The target is the CoA-binding domain-containing protein from Euzebya.

Target sequence: MAVVGCSTSPMKAAHRIPLMLQQMGYDVRPVHPTATEILGVPAVPTLADLDIVPDLVVVFRPSAEAADVTRQAIWVGAAAVWLQLGITSMEAARLAADAGIDYVEDRCSGVDARSFGIDKRSVA

Starting nanobody binder, numbered sequentially along its chain: EVQLVESGGGVVQPGGSLRLSCAASGFTLSTNAMYWYRQAAGIERELIASIGPEDYTRYVDSVKGRFTISRDNSENTMYLQMNSLRAEDTGLYYCAKRRPTGDIADIFNRDRNYWGQGTLVTVSS

Predicted starting complex, target first:
Amino acid sequence: MAVVGCSTSPMKAAHRIPLMLQQMGYDVRPVHPTATEILGVPAVPTLADLDIVPDLVVVFRPSAEAADVTRQAIWVGAAAVWLQLGITSMEAARLAADAGIDYVEDRCSGVDARSFGIDKRSVA
Amino acid sequence: EVQLVESGGGVVQPGGSLRLSCAASGFTLSTNAMYWYRQAAGIERELIASIGPEDYTRYVDSVKGRFTISRDNSENTMYLQMNSLRAEDTGLYYCAKRRPTGDIADIFNRDRNYWGQGTLVTVSS
Repeated sequence: MAVVGCSTSPMKAAHRIPLMLQQMGYDVRPVHPTATEILGVPAVPTLADLDIVPDLVVVFRPSAEAADVTRQAIWVGAAAVWLQLGITSMEAARLAADAGIDYVEDRCSGVDARSFGIDKRSVA
Repeated sequence: EVQLVESGGGVVQPGGSLRLSCAASGFTLSTNAMYWYRQAAGIERELIASIGPEDYTRYVDSVKGRFTISRDNSENTMYLQMNSLRAEDTGLYYCAKRRPTGDIADIFNRDRNYWGQGTLVTVSS
């Protein structure tokens, strides 16, 4: 999964939640405009800079940016877009529906991944 | 019912060209993001090109400048024009559409695509 707006600050949800997902075994790829490493893995400036196709794009950016991030996610081949708690966008929802992909807004991906009992720990 | 049918594969020499077609039914192609994947023997399918509802296109580096994705919405058909073919382009080529799950739990699960049956491209001298 790709995390747009992943934070370098350990005290923020935009760092803690991606870390939680990584510890559950998900392949977390940080997207950050300037950082080159977050969570011990390479970070890239944009979704288009990823060397893999993210199945899920998790968004920790303001609601006003959500439509643009959703458009980029569709473009790079994501199957789902997830806007974190407090992030909603009618235009992002429309873009995802038109493209035929899954869309979630205003929910915590870390909590929901844990609640549904999904643990994807990979063999290192 | 969503169906995708690829065609246009074949045997071609290095440097040659092929045009693949993906005939879609059960949905409106123009309002969906569409994808081309390829699969070499013993390897997972890889995404090589995409086209969005607003005709935004993206290519992986290995095919940029050689392959062109397009669609004809009046025929509900997507195409992949492949030029300057190389031996490493050999494989099964699939068109794909994302399959929405309708259940939040399933977003964390794999295999969220409708696939065609694939069309074989062989590049050999």

Every structure and binding effect described here is computed, not measured.

The first variant changes the binder from Y to T at position 56 and from F to I at position 108. Y56, in CDR2, rests against target R71 and W75, while F108, in CDR3, sits among target Y26, L56, W82, S109, D112, A113 and I118. Predicted affinity is much lower than for the starting design, and no reliable binding geometry emerges. Lost aromatic surface may contribute, but the two effects cannot be separated.

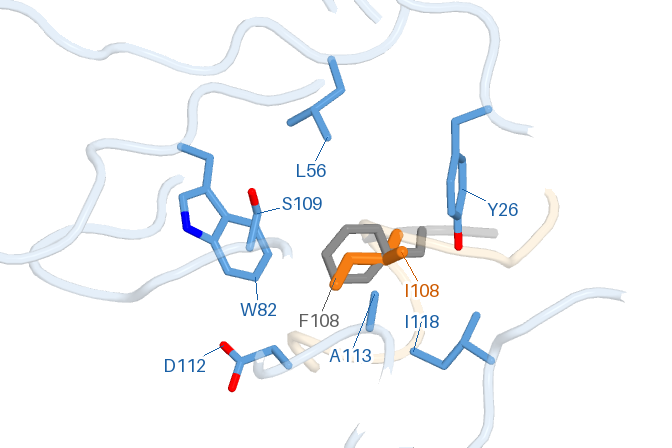
F to I at position 108, with the old side chain gray, the new one orange, and target residues, including Y26, L56 and W82, blue. The close-ups each come from a single predicted structure, whose polar contacts are dashed; a bond that most other predictions lack is treated as absent in the text.

The next variant combines D to L at position 106, a CDR3 site without lasting target contact, with F to L at position 108, in the largely hydrophobic patch around target W82. It ranks far worse than the starting design. Its placement is uncertain, so contacts cannot explain the drop.

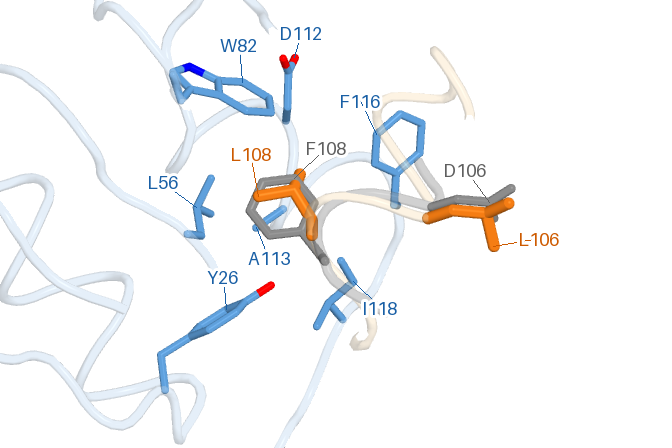
F to L at position 108 and D to L at position 106, with target Y26, W82 and F116.

P to H at position 53 is paired with R to N at position 112. P53 (CDR2) touches target A99, and R112 (CDR3) only grazes target D102. The pair is predicted to be harmful and leaves the binding mode unresolved. Histidine may fit poorly where the compact proline sits.

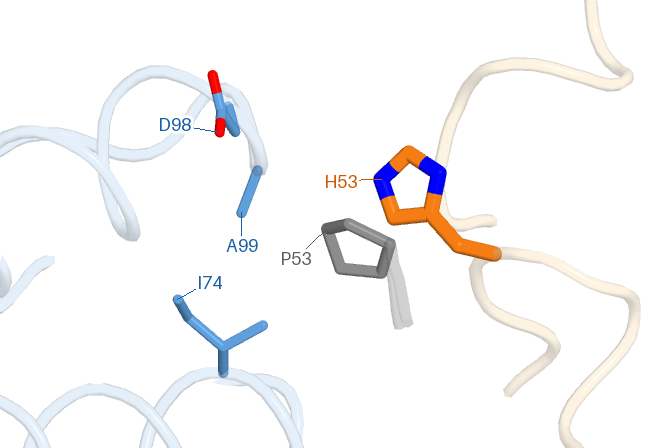
P to H at position 53, near target I74, D98 and A99.

Another variant carries N to W at position 32 and T to R at position 101. N32 (CDR1) lies against target A99, and the backbone of T101 (CDR3) hydrogen-bonds to target D102. These replacements are predicted to destabilize the complex greatly. No dependable structure results, though either larger side chain could crowd a close approach.

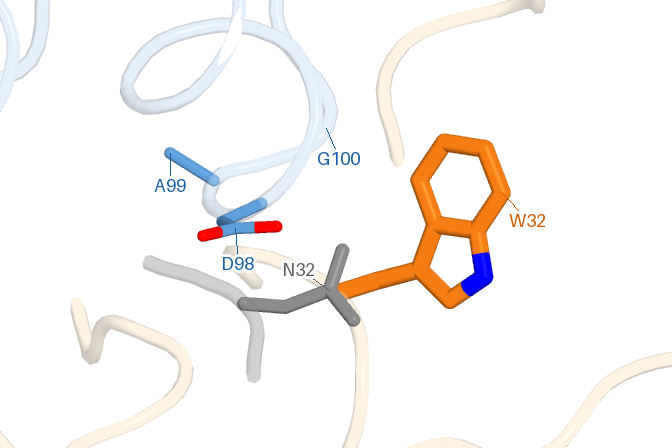
N to W at position 32, near target D98, A99 and G100.

R to E at position 58 comes with G to D at position 102. R58 (CDR2) hydrogen-bonds to the backbone of target A48 and contacts target W75 and V76, while G102 (CDR3) brushes target D102. The variant ranks far worse, with no settled orientation. Glutamate cannot donate arginine's hydrogen bond, and the new aspartate may repel target D102.

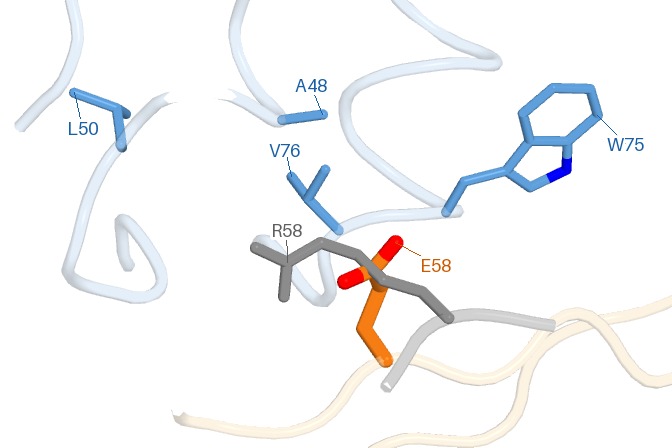
R to E at position 58, near target A48, W75 and V76.

Next come A to L at position 33 and R to F at position 112. A33 (CDR1) shares a backbone hydrogen bond with target A99, and binder R112 lightly touches target D102. Predicted affinity is much lower. The new contacts are uncertain, but leucine may need more room than the closely paired backbones allow.

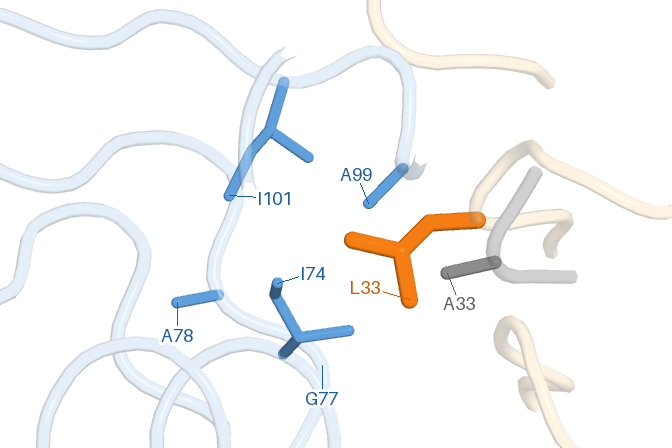
A to L at position 33, near target I74, G77 and A99.

Within CDR3, A to V at position 105 accompanies F to V at position 108. A105 touches target F116, and F108 occupies the patch around target W82. The combination is predicted to be harmful and gives no clear pose. Valine branches close to the backbone, which might distort the loop at either site.

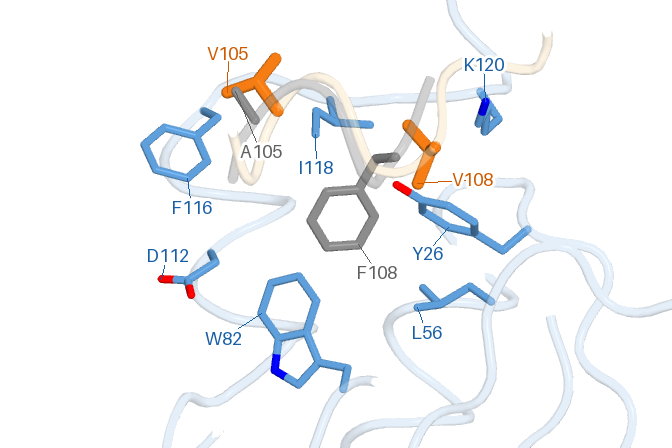
F to V at position 108 and A to V at position 105, with target Y26, W82 and F116.

A single replacement, Y to F at position 56, removes the hydroxyl from the ring that meets target R71 and W75. It is predicted to be harmless but no real gain, so the starting design remains the best design so far. F56 keeps target W75 and loses R71, suggesting that the hydroxyl is dispensable. Elsewhere, binder Y35 moves its hydrogen bond from the backbone of target I74 to that of G77, binder R58 bonds to the backbone of target L50, and binder P53 meets target I74. Binder A33 and S50 lose their hydrogen bonds.

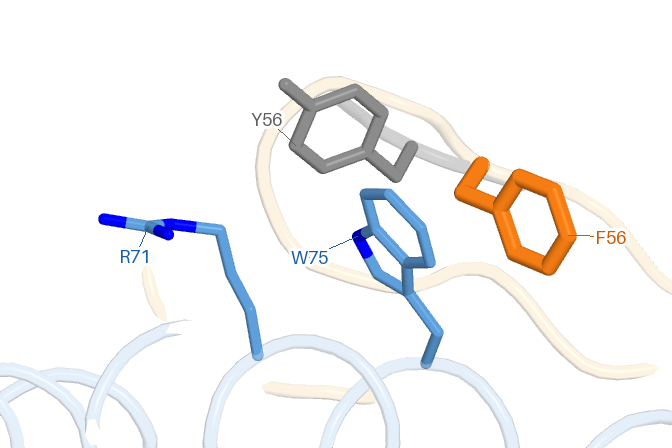
Y to F at position 56, beside target R71 and W75.

P to S at position 100 is combined with I to N at position 107, both in CDR3. P100 contacts target G100, and I107 lies against target L56, W82 and D102. The variant ranks worse and cannot be placed reliably. Serine may loosen the loop, or polar asparagine may suit the hydrophobic surface poorly.

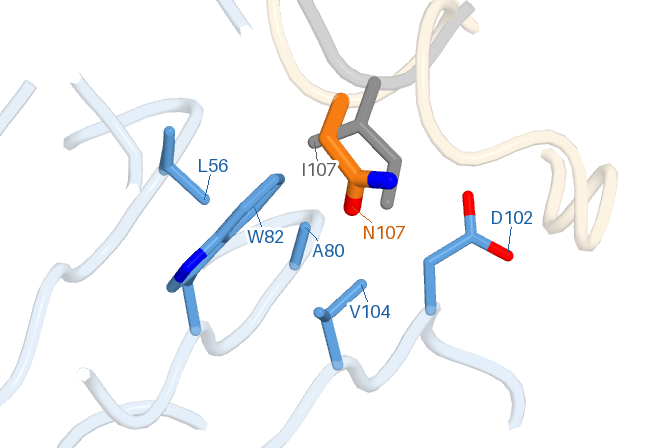
I to N at position 107, near target L56, W82 and D102.

I to R at position 107 and F to T at position 108 replace neighbors that both touch target L56 and W82. The complex is predicted to be strongly destabilized. Its geometry is unresolved, but burying charged or polar groups here is plausibly costly.

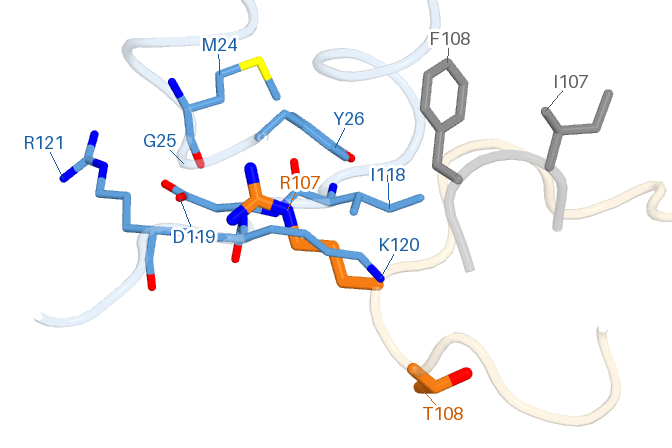
F to T at position 108 and I to R at position 107, overlaid on the earlier design's pose, with target Y26, I118 and K120.

The next replacements, also in CDR3, are R to I at position 98 and T to M at position 101. R98 hydrogen-bonds to the backbone of target G77 and touches target A79 and I101, while the T101 backbone bonds to target D102. Predicted affinity is much lower, and no trustworthy structure shows which replacement is responsible.

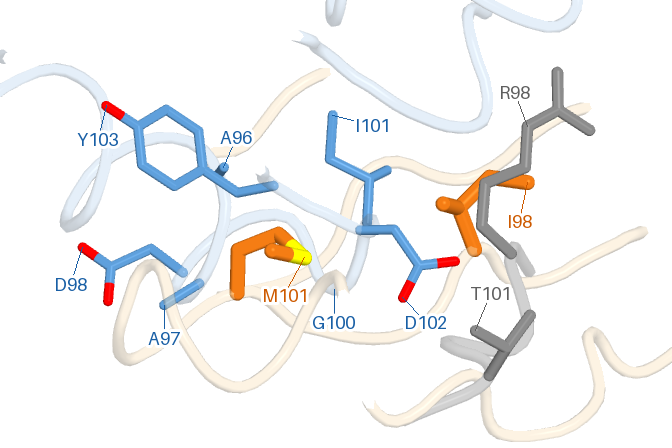
R to I at position 98 and T to M at position 101, overlaid on the earlier design's pose, with target G100, I101 and D102.

D to L at position 106 now appears alone, replacing an aspartate with no persistent target partner. It is predicted to be harmful, and the pose becomes uncertain. Contacts do not explain this, though an effect on loop shape is possible.

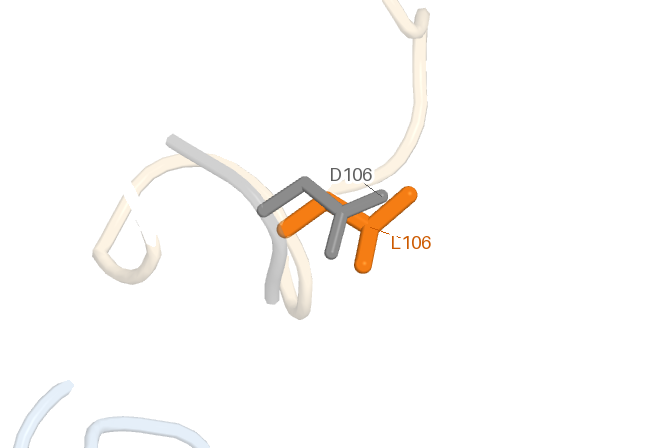
D to L at position 106, with no target residue close enough to draw.

T to L at position 101 alone alters the residue whose backbone bonds to target D102. The variant ranks far worse and lacks a well-defined binding mode. Together with the arginine and methionine variants, this suggests that the site prefers small, polar threonine to longer side chains.

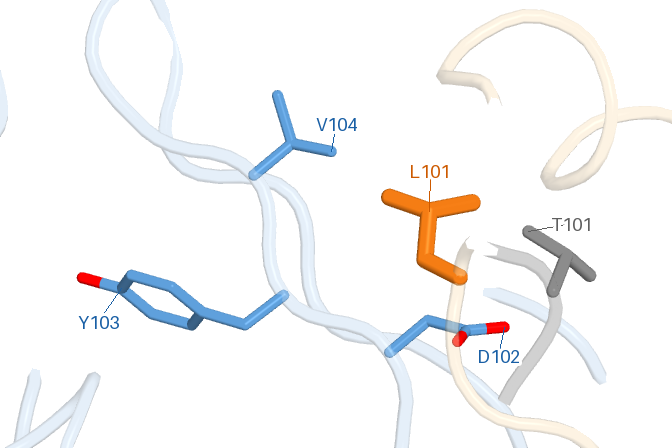
T to L at position 101, near target D102, Y103 and V104.

Y to F at position 56 returns with R to P at position 98. Y56 contacts target R71 and W75, and R98 engages target G77, A79 and I101. The pair is predicted to stabilize the complex and is carried forward as the best design so far. F56 nestles against target A48, W75 and V76. P98 retains target A79 and I101 but gives up the hydrogen bond to G77. Binder Y35 and P53 shift contacts as they do with F56 alone, and binder A33 and S50 again lose their hydrogen bonds, with A33 now touching target G77. Since F56 alone is neutral, proline probably supplies the gain, at least alongside F56, perhaps by stiffening the base of CDR3.

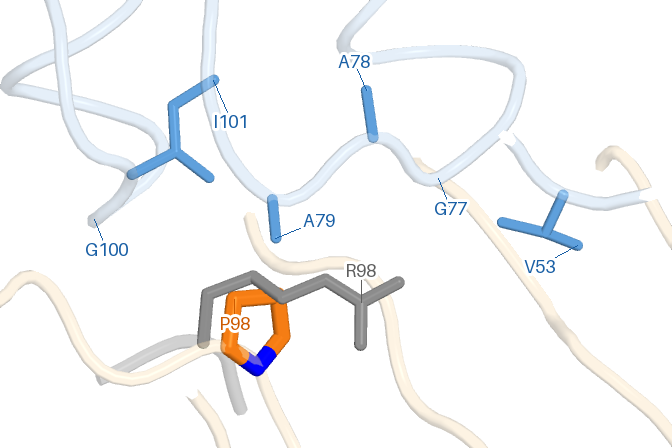
R to P at position 98, near target G77, A79 and I101.

On this new background, R to F at position 58 joins P to I at position 98. R58 here hydrogen-bonds to the backbones of target A48, L50 and I52, and P98 touches target A79 and I101. The variant ranks far worse than the best design so far, with no reliable placement. Phenylalanine cannot supply those bonds and isoleucine lacks proline's constraint, so either may contribute.

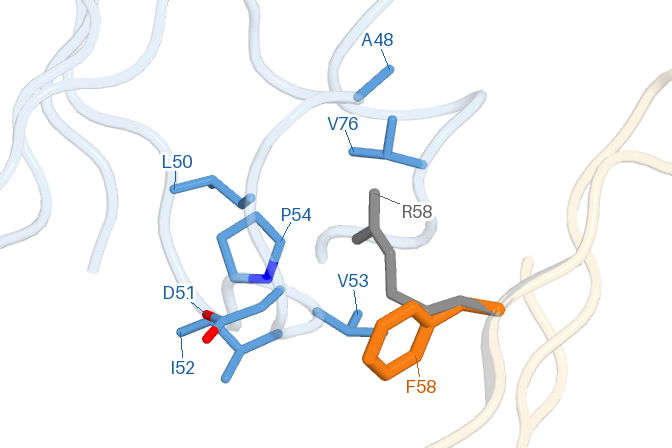
R to F at position 58, overlaid on the earlier design's pose, with target A48, L50 and I52.

D to L at position 106 and F to L at position 108 are now made in the design carrying F56 and P98. D106 has no regular partner, and F108 contacts target Y26, W82, S109, A113 and I118. Predicted affinity is higher, and both replacements are kept. L108 fits against target W82, D112, A113 and I118, and its backbone hydrogen-bonds to target Y26, while L106 remains unengaged. Binder P100 gains contact with target D102, and binder I107 loses target L56. The same pair ranks far worse in the starting design, so the replacements at 56 and 98 may position CDR3 to accommodate it.

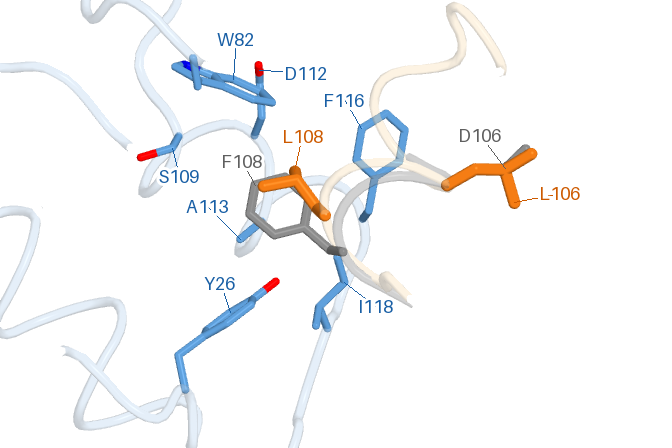
F to L at position 108 and D to L at position 106, with target Y26, W82, A113 and I118.

L to F at position 29 alters a CDR1 residue without sustained target contact. The replacement is predicted to be helpful and is retained. F29 has no steady target partner either, but binder T31 gains a hydrogen bond to the backbone of target D98. The larger ring may act indirectly by adjusting how CDR1 folds.

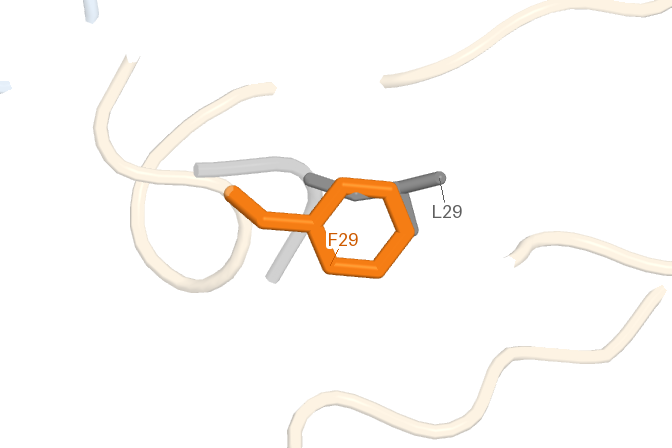
L to F at position 29, with no target residue close enough to draw.

The best design overall carries F29, F56, P98, L106 and L108. It ranks far better than the starting design, and its interface is predicted with confidence.

Final sequence: EVQLVESGGGVVQPGGSLRLSCAASGFTFSTNAMYWYRQAAGIERELIASIGPEDFTRYVDSVKGRFTISRDNSENTMYLQMNSLRAEDTGLYYCAKPRPTGDIALILNRDRNYWGQGTLVTVSS

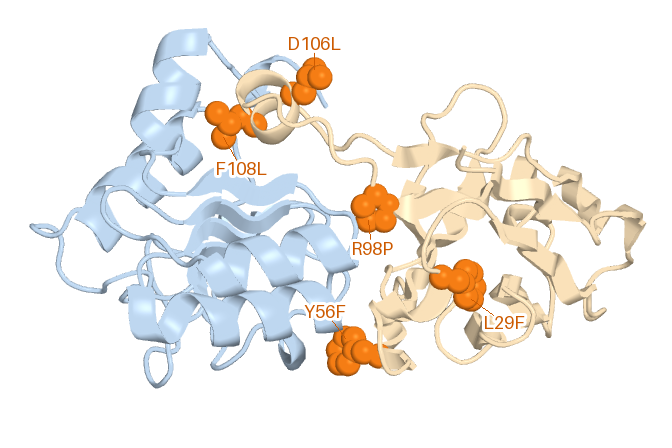
The final complex, with the target pale blue, the binder pale orange and side chains that differ from the start as orange spheres.

The predictions favor a binder whose CDR3 covers the target surface around W82, A113, F116 and I118 with hydrophobic side chains, here I104, A105, I107 and L108. They also favor proline at 98 against target A79 and I101, and an aromatic ring at 56 against target W75. Hydrogen bonds complete the modelled interface: binder T31, Y35 and R58 reach the target backbone, while the small binder residues T101 and G102 engage target D102. Phenylalanine at 29 appears to help indirectly.

The predictions disfavor long side chains at 101. Paired replacements argue, less firmly, against polar residues at 107 and 108, added bulk at 32, 33 and 53, acid at 102, and loss of arginine at 58. The leucine pair at 106 and 108 is favored only with F56 and P98 already present, so a replacement needs to be judged in the design that will carry it.